# Shaping a minibinder for a MarR family transcriptional regulator

The target is a MarR family transcriptional regulator.

Target sequence: MSDTDAGDDGAAALLLSSQICFAVYSAAHAFNRIYKPLLDRLGLTYPQYLVLLLLWEQDGQTMKSLGQRLYLDSGTLTPLLKRLEAAGLVHRARDSQDERLMRISLTEAGAALRERAMPFPNEIVCASGQPADRLIALRDEILALRDSLHASAAPDRGAA

Starting binder sequence: SEEERERLLEVLRQPAEFMENVKKFYEKRLAKASDKKKEEVLKDAEASTAFFSKHYEKNLKKLQ

In silico complex, binder last:
């Protein structure tokens, strides 16, 4: 594909700058860099913050629920929760009515961090340099793409 | 372009509302804080104000 626009279309399709997957990947890294000074004030990593966001929304969630909502398997989630427990921010305990379930609940210290994190969404919007309504629209589009990709990756169940 | 300029002007107007809401938030926290917690509240307020100011100035420079 050496001498025409049609010939160069194939080479352009493989440029890193043309890849939607890299756009999402690199934007996530940029968010992590912006979040870091905010989360350092609380002594949290970004994944720990995501777990706390879910528990602040609904305390006492199962390990399974957290993994599903965060798109993390147990091999990633278990060490993350152990570190949160060692930091005194959560408790991990078997459910009293079903010992197959591991439940995660906030300590007093973990619950108290919610108030300190309350300004972070506005700080992130400011740092993004984007209008808030533009970020909301972008989030919704990215979530729709995510759901479509997950549906496409699901195993074929065959004929009913 | 004029559309890019209008978008940046909106981005600059937005932080004033956010800073006012955050100021009210910290005023409420300070009013309710025990003496031991007041230093934490003030440090959080200082860090938040510095963060907003830093990024507001960066956005302003894009217009200038």

Every structure and outcome here comes from computational prediction, and none from laboratory measurement.

## Step 1: p.Ser48Lys

What happens when Ser48, in the binder's second helix, becomes a long, positively charged lysine?

Result: The variant scores far below the starting design, which remains the running best. Ser48 hydrogen-bonds to target Glu123. Lysine might seem a natural partner for that acid, but the variant cannot be placed reliably on the target, so its contacts are unknown. The site may be too tight for a long side chain.

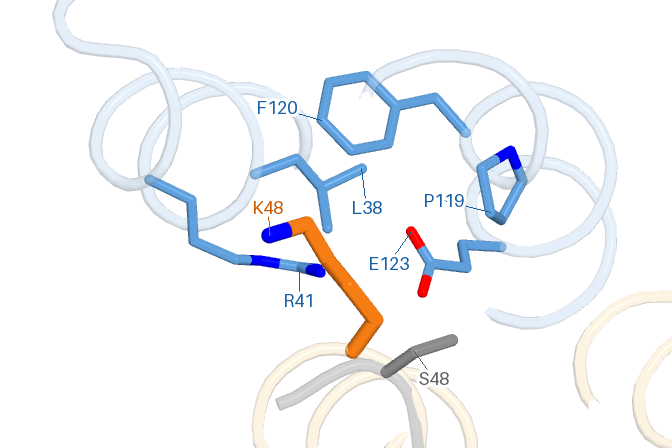
Binder p.Ser48Lys is overlaid on the earlier pose, with the old side chain gray, the new one orange and target residues, including Arg41 and Glu123, blue. Dashes in these pictures mark polar contacts in a single prediction; the discussion ignores those that don't recur across predictions.

## Step 2: p.Phe52Met and p.Tyr56Arg

How does the second helix fare when two aromatic residues give way to methionine and arginine?

Result: The pair scores above the start and becomes the running best. Met52 keeps phenylalanine's contacts with target Glu123 and Cys126 but drops Asn122. Tyr56 only grazes target Cys126, and Arg56 finds no lasting partner. Binder Phe51 now reaches target Ile34, although some contacts disappear elsewhere. Flexible methionine may let the helix settle better, but neither substitution is tested alone.

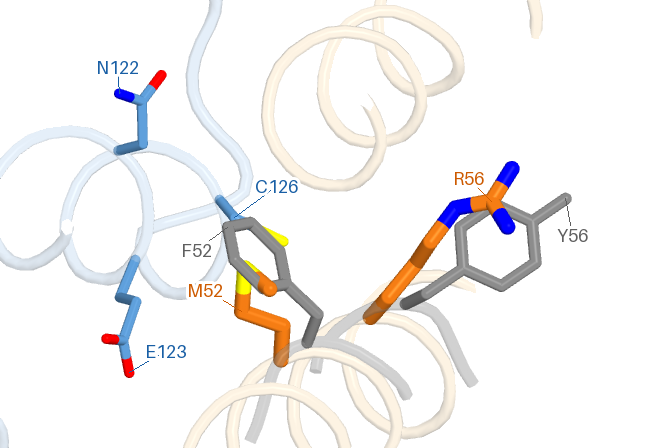
Binder p.Phe52Met and p.Tyr56Arg appear with target Asn122, Glu123 and Cys126.

## Step 3: p.Phe51Lys and p.His55Ile

What if lysine replaces Phe51 while isoleucine replaces His55, a turn further along?

Result: This design scores far below the running best. Phe51 rests against target Ile34, Pro37, Leu38, Glu123 and Ala127, and binder His55 also meets that alanine. The variant has no dependable predicted placement. Putting a charge into this largely nonpolar patch is a plausible cause, though Ile55 may contribute.

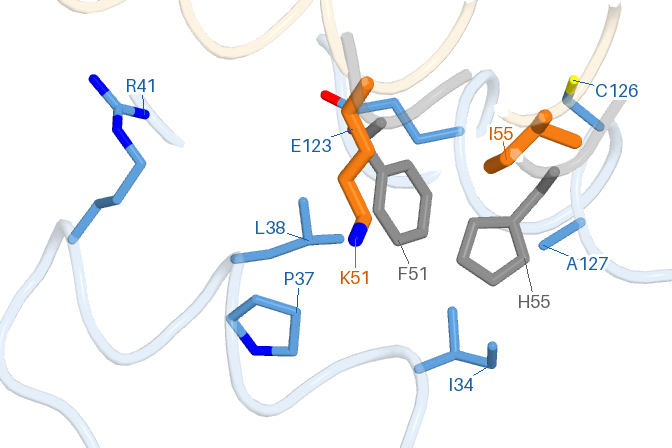
Binder p.Phe51Lys and p.His55Ile are shown with target Ile34, Pro37, Leu38 and Ala127.

## Step 4: p.Ala47Tyr and p.Ser48Glu

What comes of enlarging two small neighbors in the second helix to tyrosine and glutamate?

Result: Together they score far below the running best. Tyr47 touches target Arg41, as alanine does. Glu48 replaces serine's hydrogen bond with a negative charge beside target Glu123, and binder Phe51 loses target Ile34. Repulsion may matter, but since lysine also fares badly at position 48, size could be the shared problem. Tyrosine's part is unresolved.

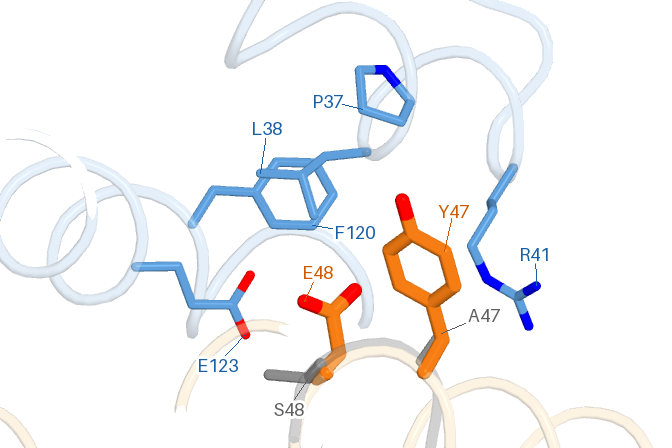
Binder p.Ala47Tyr and p.Ser48Glu appear with target Leu38, Arg41 and Glu123.

## Step 5: p.Phe25Ile

Does it matter if Phe25, in the first helix, shrinks to isoleucine?

Result: Isoleucine scores above the running best and is carried forward. It stays against target Met118 and Pro119 while giving up the ring's contact with target Glu115. Binder Asn21 now meets target Asn122, and binder Ser48 gains a hydrogen bond to target Arg41. A more compact nonpolar group perhaps lets its neighbors approach.

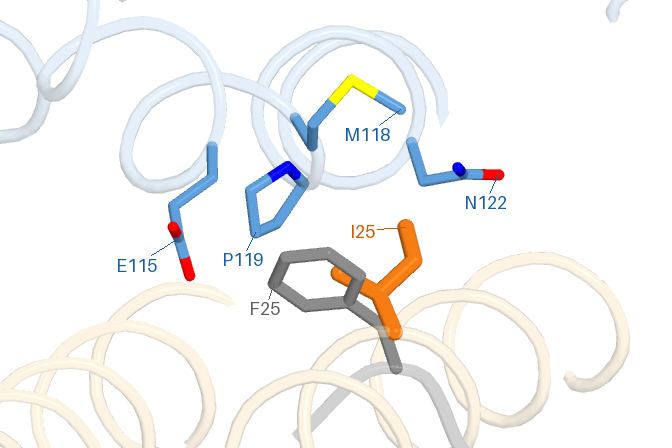
Binder p.Phe25Ile is drawn with target Glu115, Met118, Pro119 and Asn122.

## Step 6: p.Arg29Gln

What does removing the charge at position 29 in the first helix do?

Result: The variant scores about level with the running best and is not kept. Arg29 touches target Glu115 and Arg116, bringing like charges together at the latter. Gln29 avoids this and hydrogen-bonds to the backbone of target Glu115, but binder Ser48 loses its bond to target Arg41. These effects may cancel.

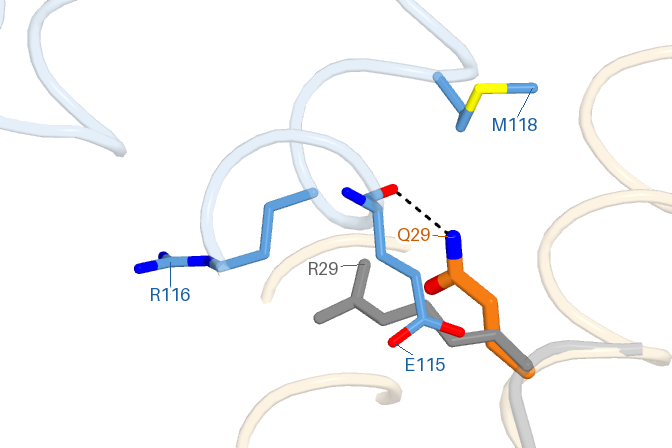
Binder p.Arg29Gln appears with target Glu115, Arg116 and Met118.

## Step 7: p.Arg56Leu and p.Asn59Gln

How do leucine and glutamine fare toward the end of the second helix?

Result: The outcome is essentially unchanged, and the running best stands. Neither arginine nor leucine at position 56 steadily engages the target. Where Asn59 only brushes the surface, the longer Gln59 reaches target Gly129 and hydrogen-bonds to the backbone of target Cys126. The added contacts bring no evident benefit.

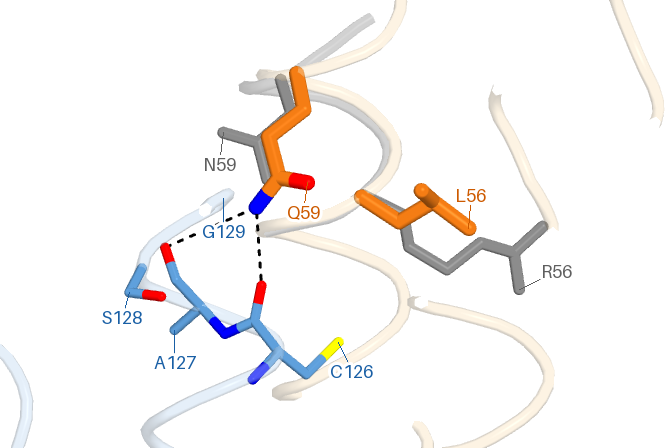
Binder p.Arg56Leu and p.Asn59Gln are shown with target Cys126 through Gly129.

## Step 8: p.Pro15Met

What follows when the proline within the first helix becomes methionine?

Result: This substitution scores above the running best and is retained. Pro15 scarcely reaches target Cys126, whereas Met15 lies against it. Binder Glu10 and Val11 gain contacts along the target's Gly129 to Pro131 loop, while some others are lost. Proline lacks the backbone hydrogen that helps hold a helix together, so both helix shape and longer reach may contribute.

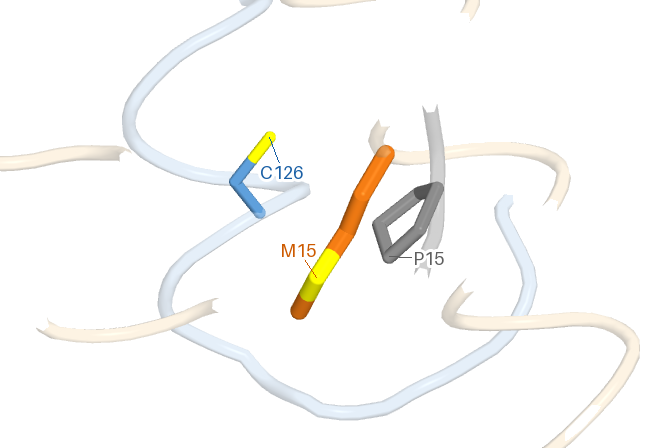
Binder p.Pro15Met is drawn with target Cys126.

## Step 9: p.Phe18Leu and p.Arg29Gln

What if glutamine returns at position 29, now alongside leucine at 18 in the same helix?

Result: The combination scores above the running best, and both substitutions stay. Leu18 covers target Asn122, Val125 and Cys126, just as phenylalanine does. Gln29 again bonds to the backbone of target Glu115 and removes a positive charge near target Arg116. Binder Gln14 gains a hydrogen bond to the backbone of target Gln130. The neutral outcome of step 6 hints that leucine's fit matters, but the background has since changed.

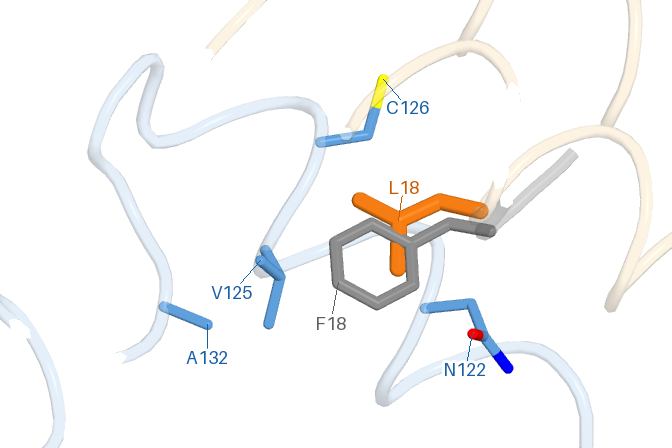
Binder p.Phe18Leu appears with target Asn122, Val125, Cys126 and Ala132.

## Step 10: p.Arg7Tyr

How does tyrosine compare with arginine near the start of the first helix?

Result: The two score about alike, so Arg7 stays. Tyrosine removes a like charge near target Arg134, hydrogen-bonds to target Gln130 and leans on target Pro131. Though these changes look favorable, this end of the interface may carry little weight.

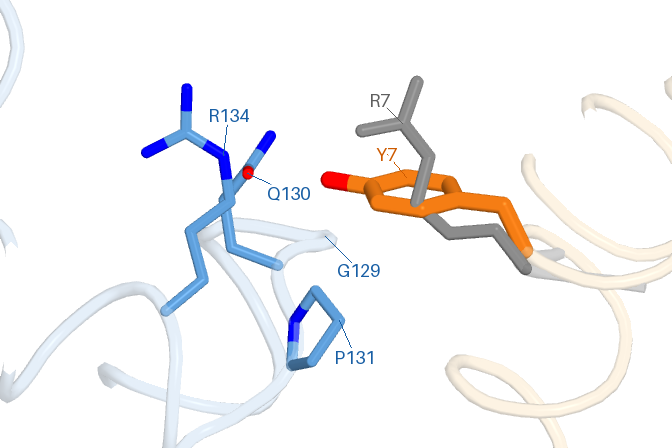
Binder p.Arg7Tyr is shown with target Gln130, Pro131 and Arg134.

## Step 11: p.Glu10Arg

What is the effect of reversing the charge one turn further along?

Result: The reversal scores on a par with the running best and is left out. Glu10 only skims target Pro131, while Arg10 rests on it and forms a salt bridge with target Asp133. Surface salt bridges compete with water, which may explain why this one adds so little.

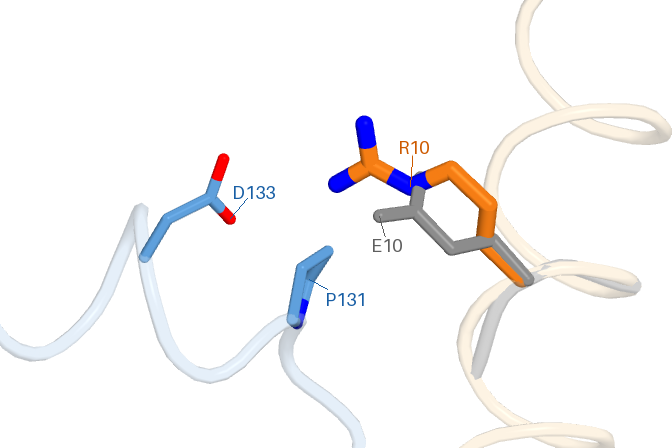
Binder p.Glu10Arg appears with target Pro131 and Asp133.

## Step 12: p.Arg7Phe and p.Lys37Glu

What happens with phenylalanine at position 7 and a charge reversal early in the second helix?

Result: The pair scores below the running best. Phe7 trades arginine's proximity to target Arg134 for contact with target Pro131. Glu37 loses lysine's salt bridge to target Glu115, and binder Gln14 loses its bond to target Gln130. Since another aromatic residue is tolerated at position 7, the charge reversal is the likelier cause, though it is not isolated.

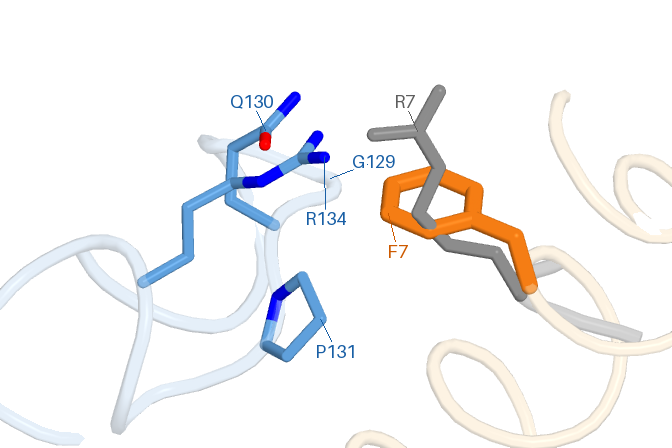
Binder p.Arg7Phe is drawn with target Gln130, Pro131 and Arg134.

## Step 13: p.Met15Gln

Does position 15 distinguish methionine from polar glutamine?

Result: Glutamine scores about even with the running best, and Met15 remains. Both touch target Cys126, and glutamine adds a hydrogen bond to its backbone. This suggests that the gain in step 8 reflects reach or the removal of proline more than nonpolar character.

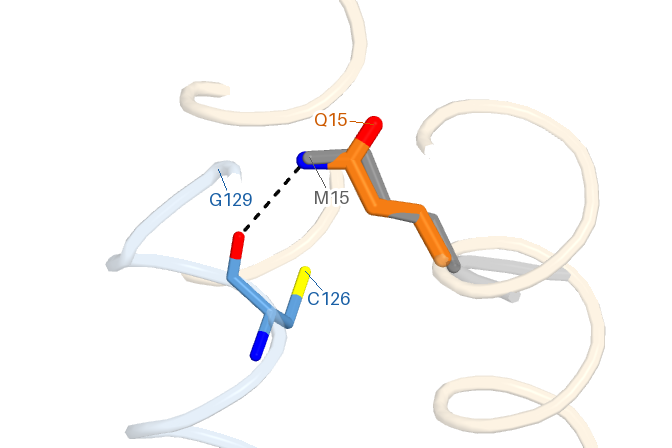
Binder p.Met15Gln appears with target Cys126 and Gly129.

## Step 14: p.Glu40Ile

What if acidic Glu40, in the second helix, becomes nonpolar isoleucine?

Result: There is no appreciable change, and the running best keeps Glu40. Isoleucine gives up the salt bridge to target Arg116 but still lies against that residue. The bridge seems dispensable, perhaps because binder Asp44 also pairs with the same arginine.

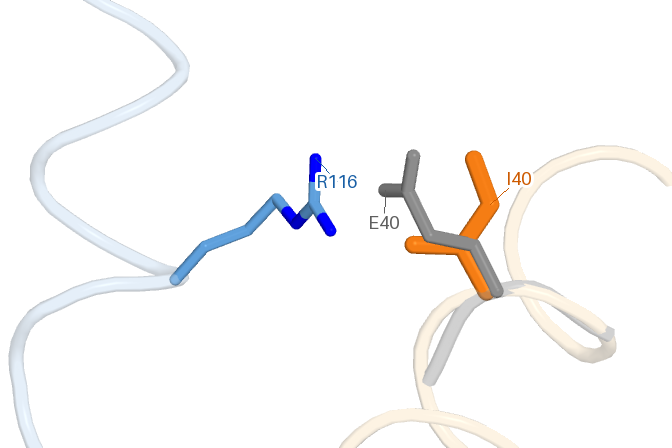
Binder p.Glu40Ile is shown with target Arg116.

## Step 15: p.Phe51Tyr

How does the design respond to a hydroxyl on the ring at position 51?

Result: Tyrosine scores roughly level with the running best and is not adopted. It preserves the contacts with target Pro37, Leu38, Glu123 and Ala127 and adds a hydrogen bond to the backbone of target Ile34. The shared ring probably does the work.

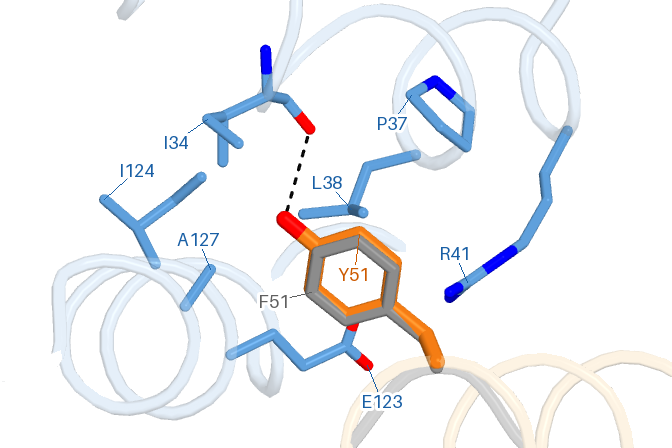
Binder p.Phe51Tyr appears with target Ile34, Pro37, Leu38, Glu123 and Ala127.

## Step 16: p.Val22Phe

What comes of replacing Val22, in the first helix, with phenylalanine?

Result: The variant scores far below the running best. Valine sits against target Pro119 and Asn122, and phenylalanine extends to target Glu123 as well. However, binder Asn21, Ile25 and Phe51 lose interactions with target Asn122, Met118 and Pro37, respectively. The ring may act as a wedge between the surfaces.

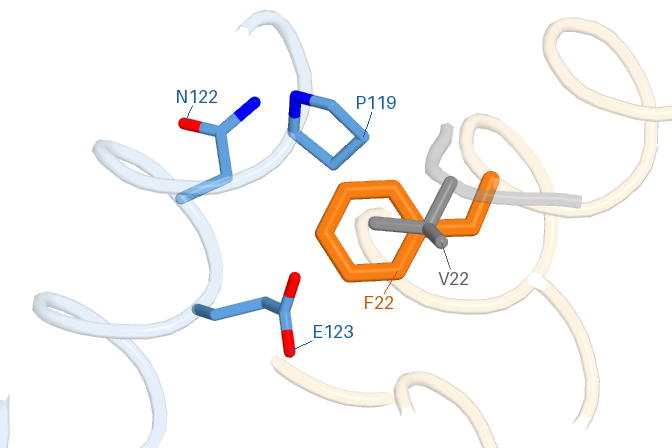
Binder p.Val22Phe is drawn with target Pro119, Asn122 and Glu123.

## Step 17: p.Val22Ile and p.Phe51Asn

What about isoleucine at position 22, combined with asparagine at 51?

Result: This pairing scores far below the running best. Ile22 keeps valine's contacts and adds target Glu123. Small, polar Asn51 hardly reaches target Leu38 and Glu123 and abandons the ring's other partners. Losing that nonpolar cover is probably costly, though crowding at position 22 may contribute.

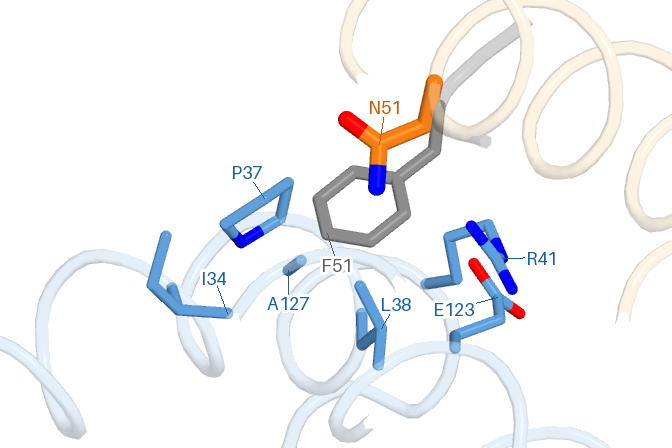
Binder p.Phe51Asn appears with target Pro37, Leu38, Glu123 and Ala127.

## Step 18: p.Val22Leu and p.Asp44Gln

How does leucine at position 22 fare with glutamine at 44 in the second helix?

Result: The design scores far below the running best. Leu22 retains target Pro119 but loses Asn122, as does the hydrogen bond from binder Asn21. Gln44 touches target Arg116 without aspartate's salt bridge. Poor fit, lost charge pairing or both could be responsible.

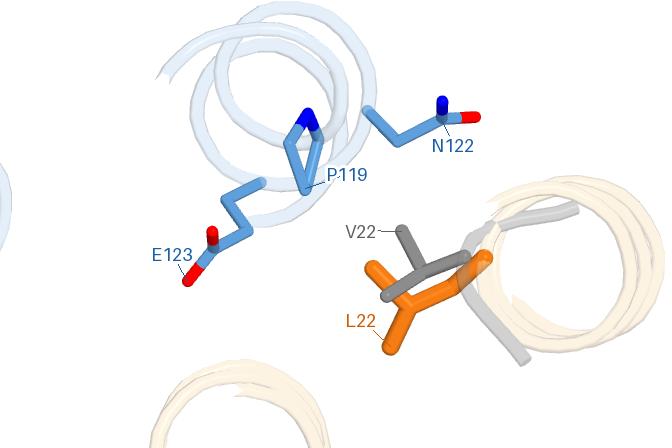
Binder p.Val22Leu is shown with target Pro119, Asn122 and Glu123.

## The overall best design

The design from step 9 is the overall best, scoring far above the start with a confidently predicted interface. It carries p.Pro15Met, p.Phe18Leu, p.Phe25Ile, p.Arg29Gln, p.Phe52Met and p.Tyr56Arg.

Final binder sequence: SEEERERLLEVLRQMAELMENVKKIYEKQLAKASDKKKEEVLKDAEASTAFMSKHREKNLKKLQ

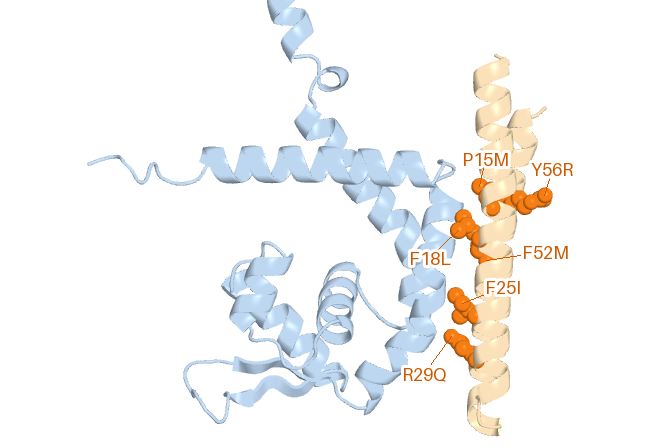
The whole final complex shows the target in pale blue and the binder in pale orange, with side chains that differ from the start as orange spheres.

## What this target wants from a binder

Along the target helix from Met118 to Cys126, the predictions favor moderately sized nonpolar binder residues: Val22 and Ile25, and probably Leu18 and Met52, which each arrive with another substitution. At binder position 15, they prefer methionine or glutamine, reaching target Cys126, to proline.

They also favor an aromatic ring at binder position 51, against target Pro37, Leu38 and Ala127, and a small serine at 48 beside target Glu123. Binder Lys37 and Asp44 appear worth keeping opposite target Glu115 and Arg116, though that evidence comes from paired substitutions.

The designs that score far below the running best enlarge position 22, put a long charged residue at 48 or replace the ring at 51 with a polar side chain, so these are the changes to avoid. Extra hydrogen bonds or salt bridges from binder positions 7, 10 and 59 bring little predicted benefit.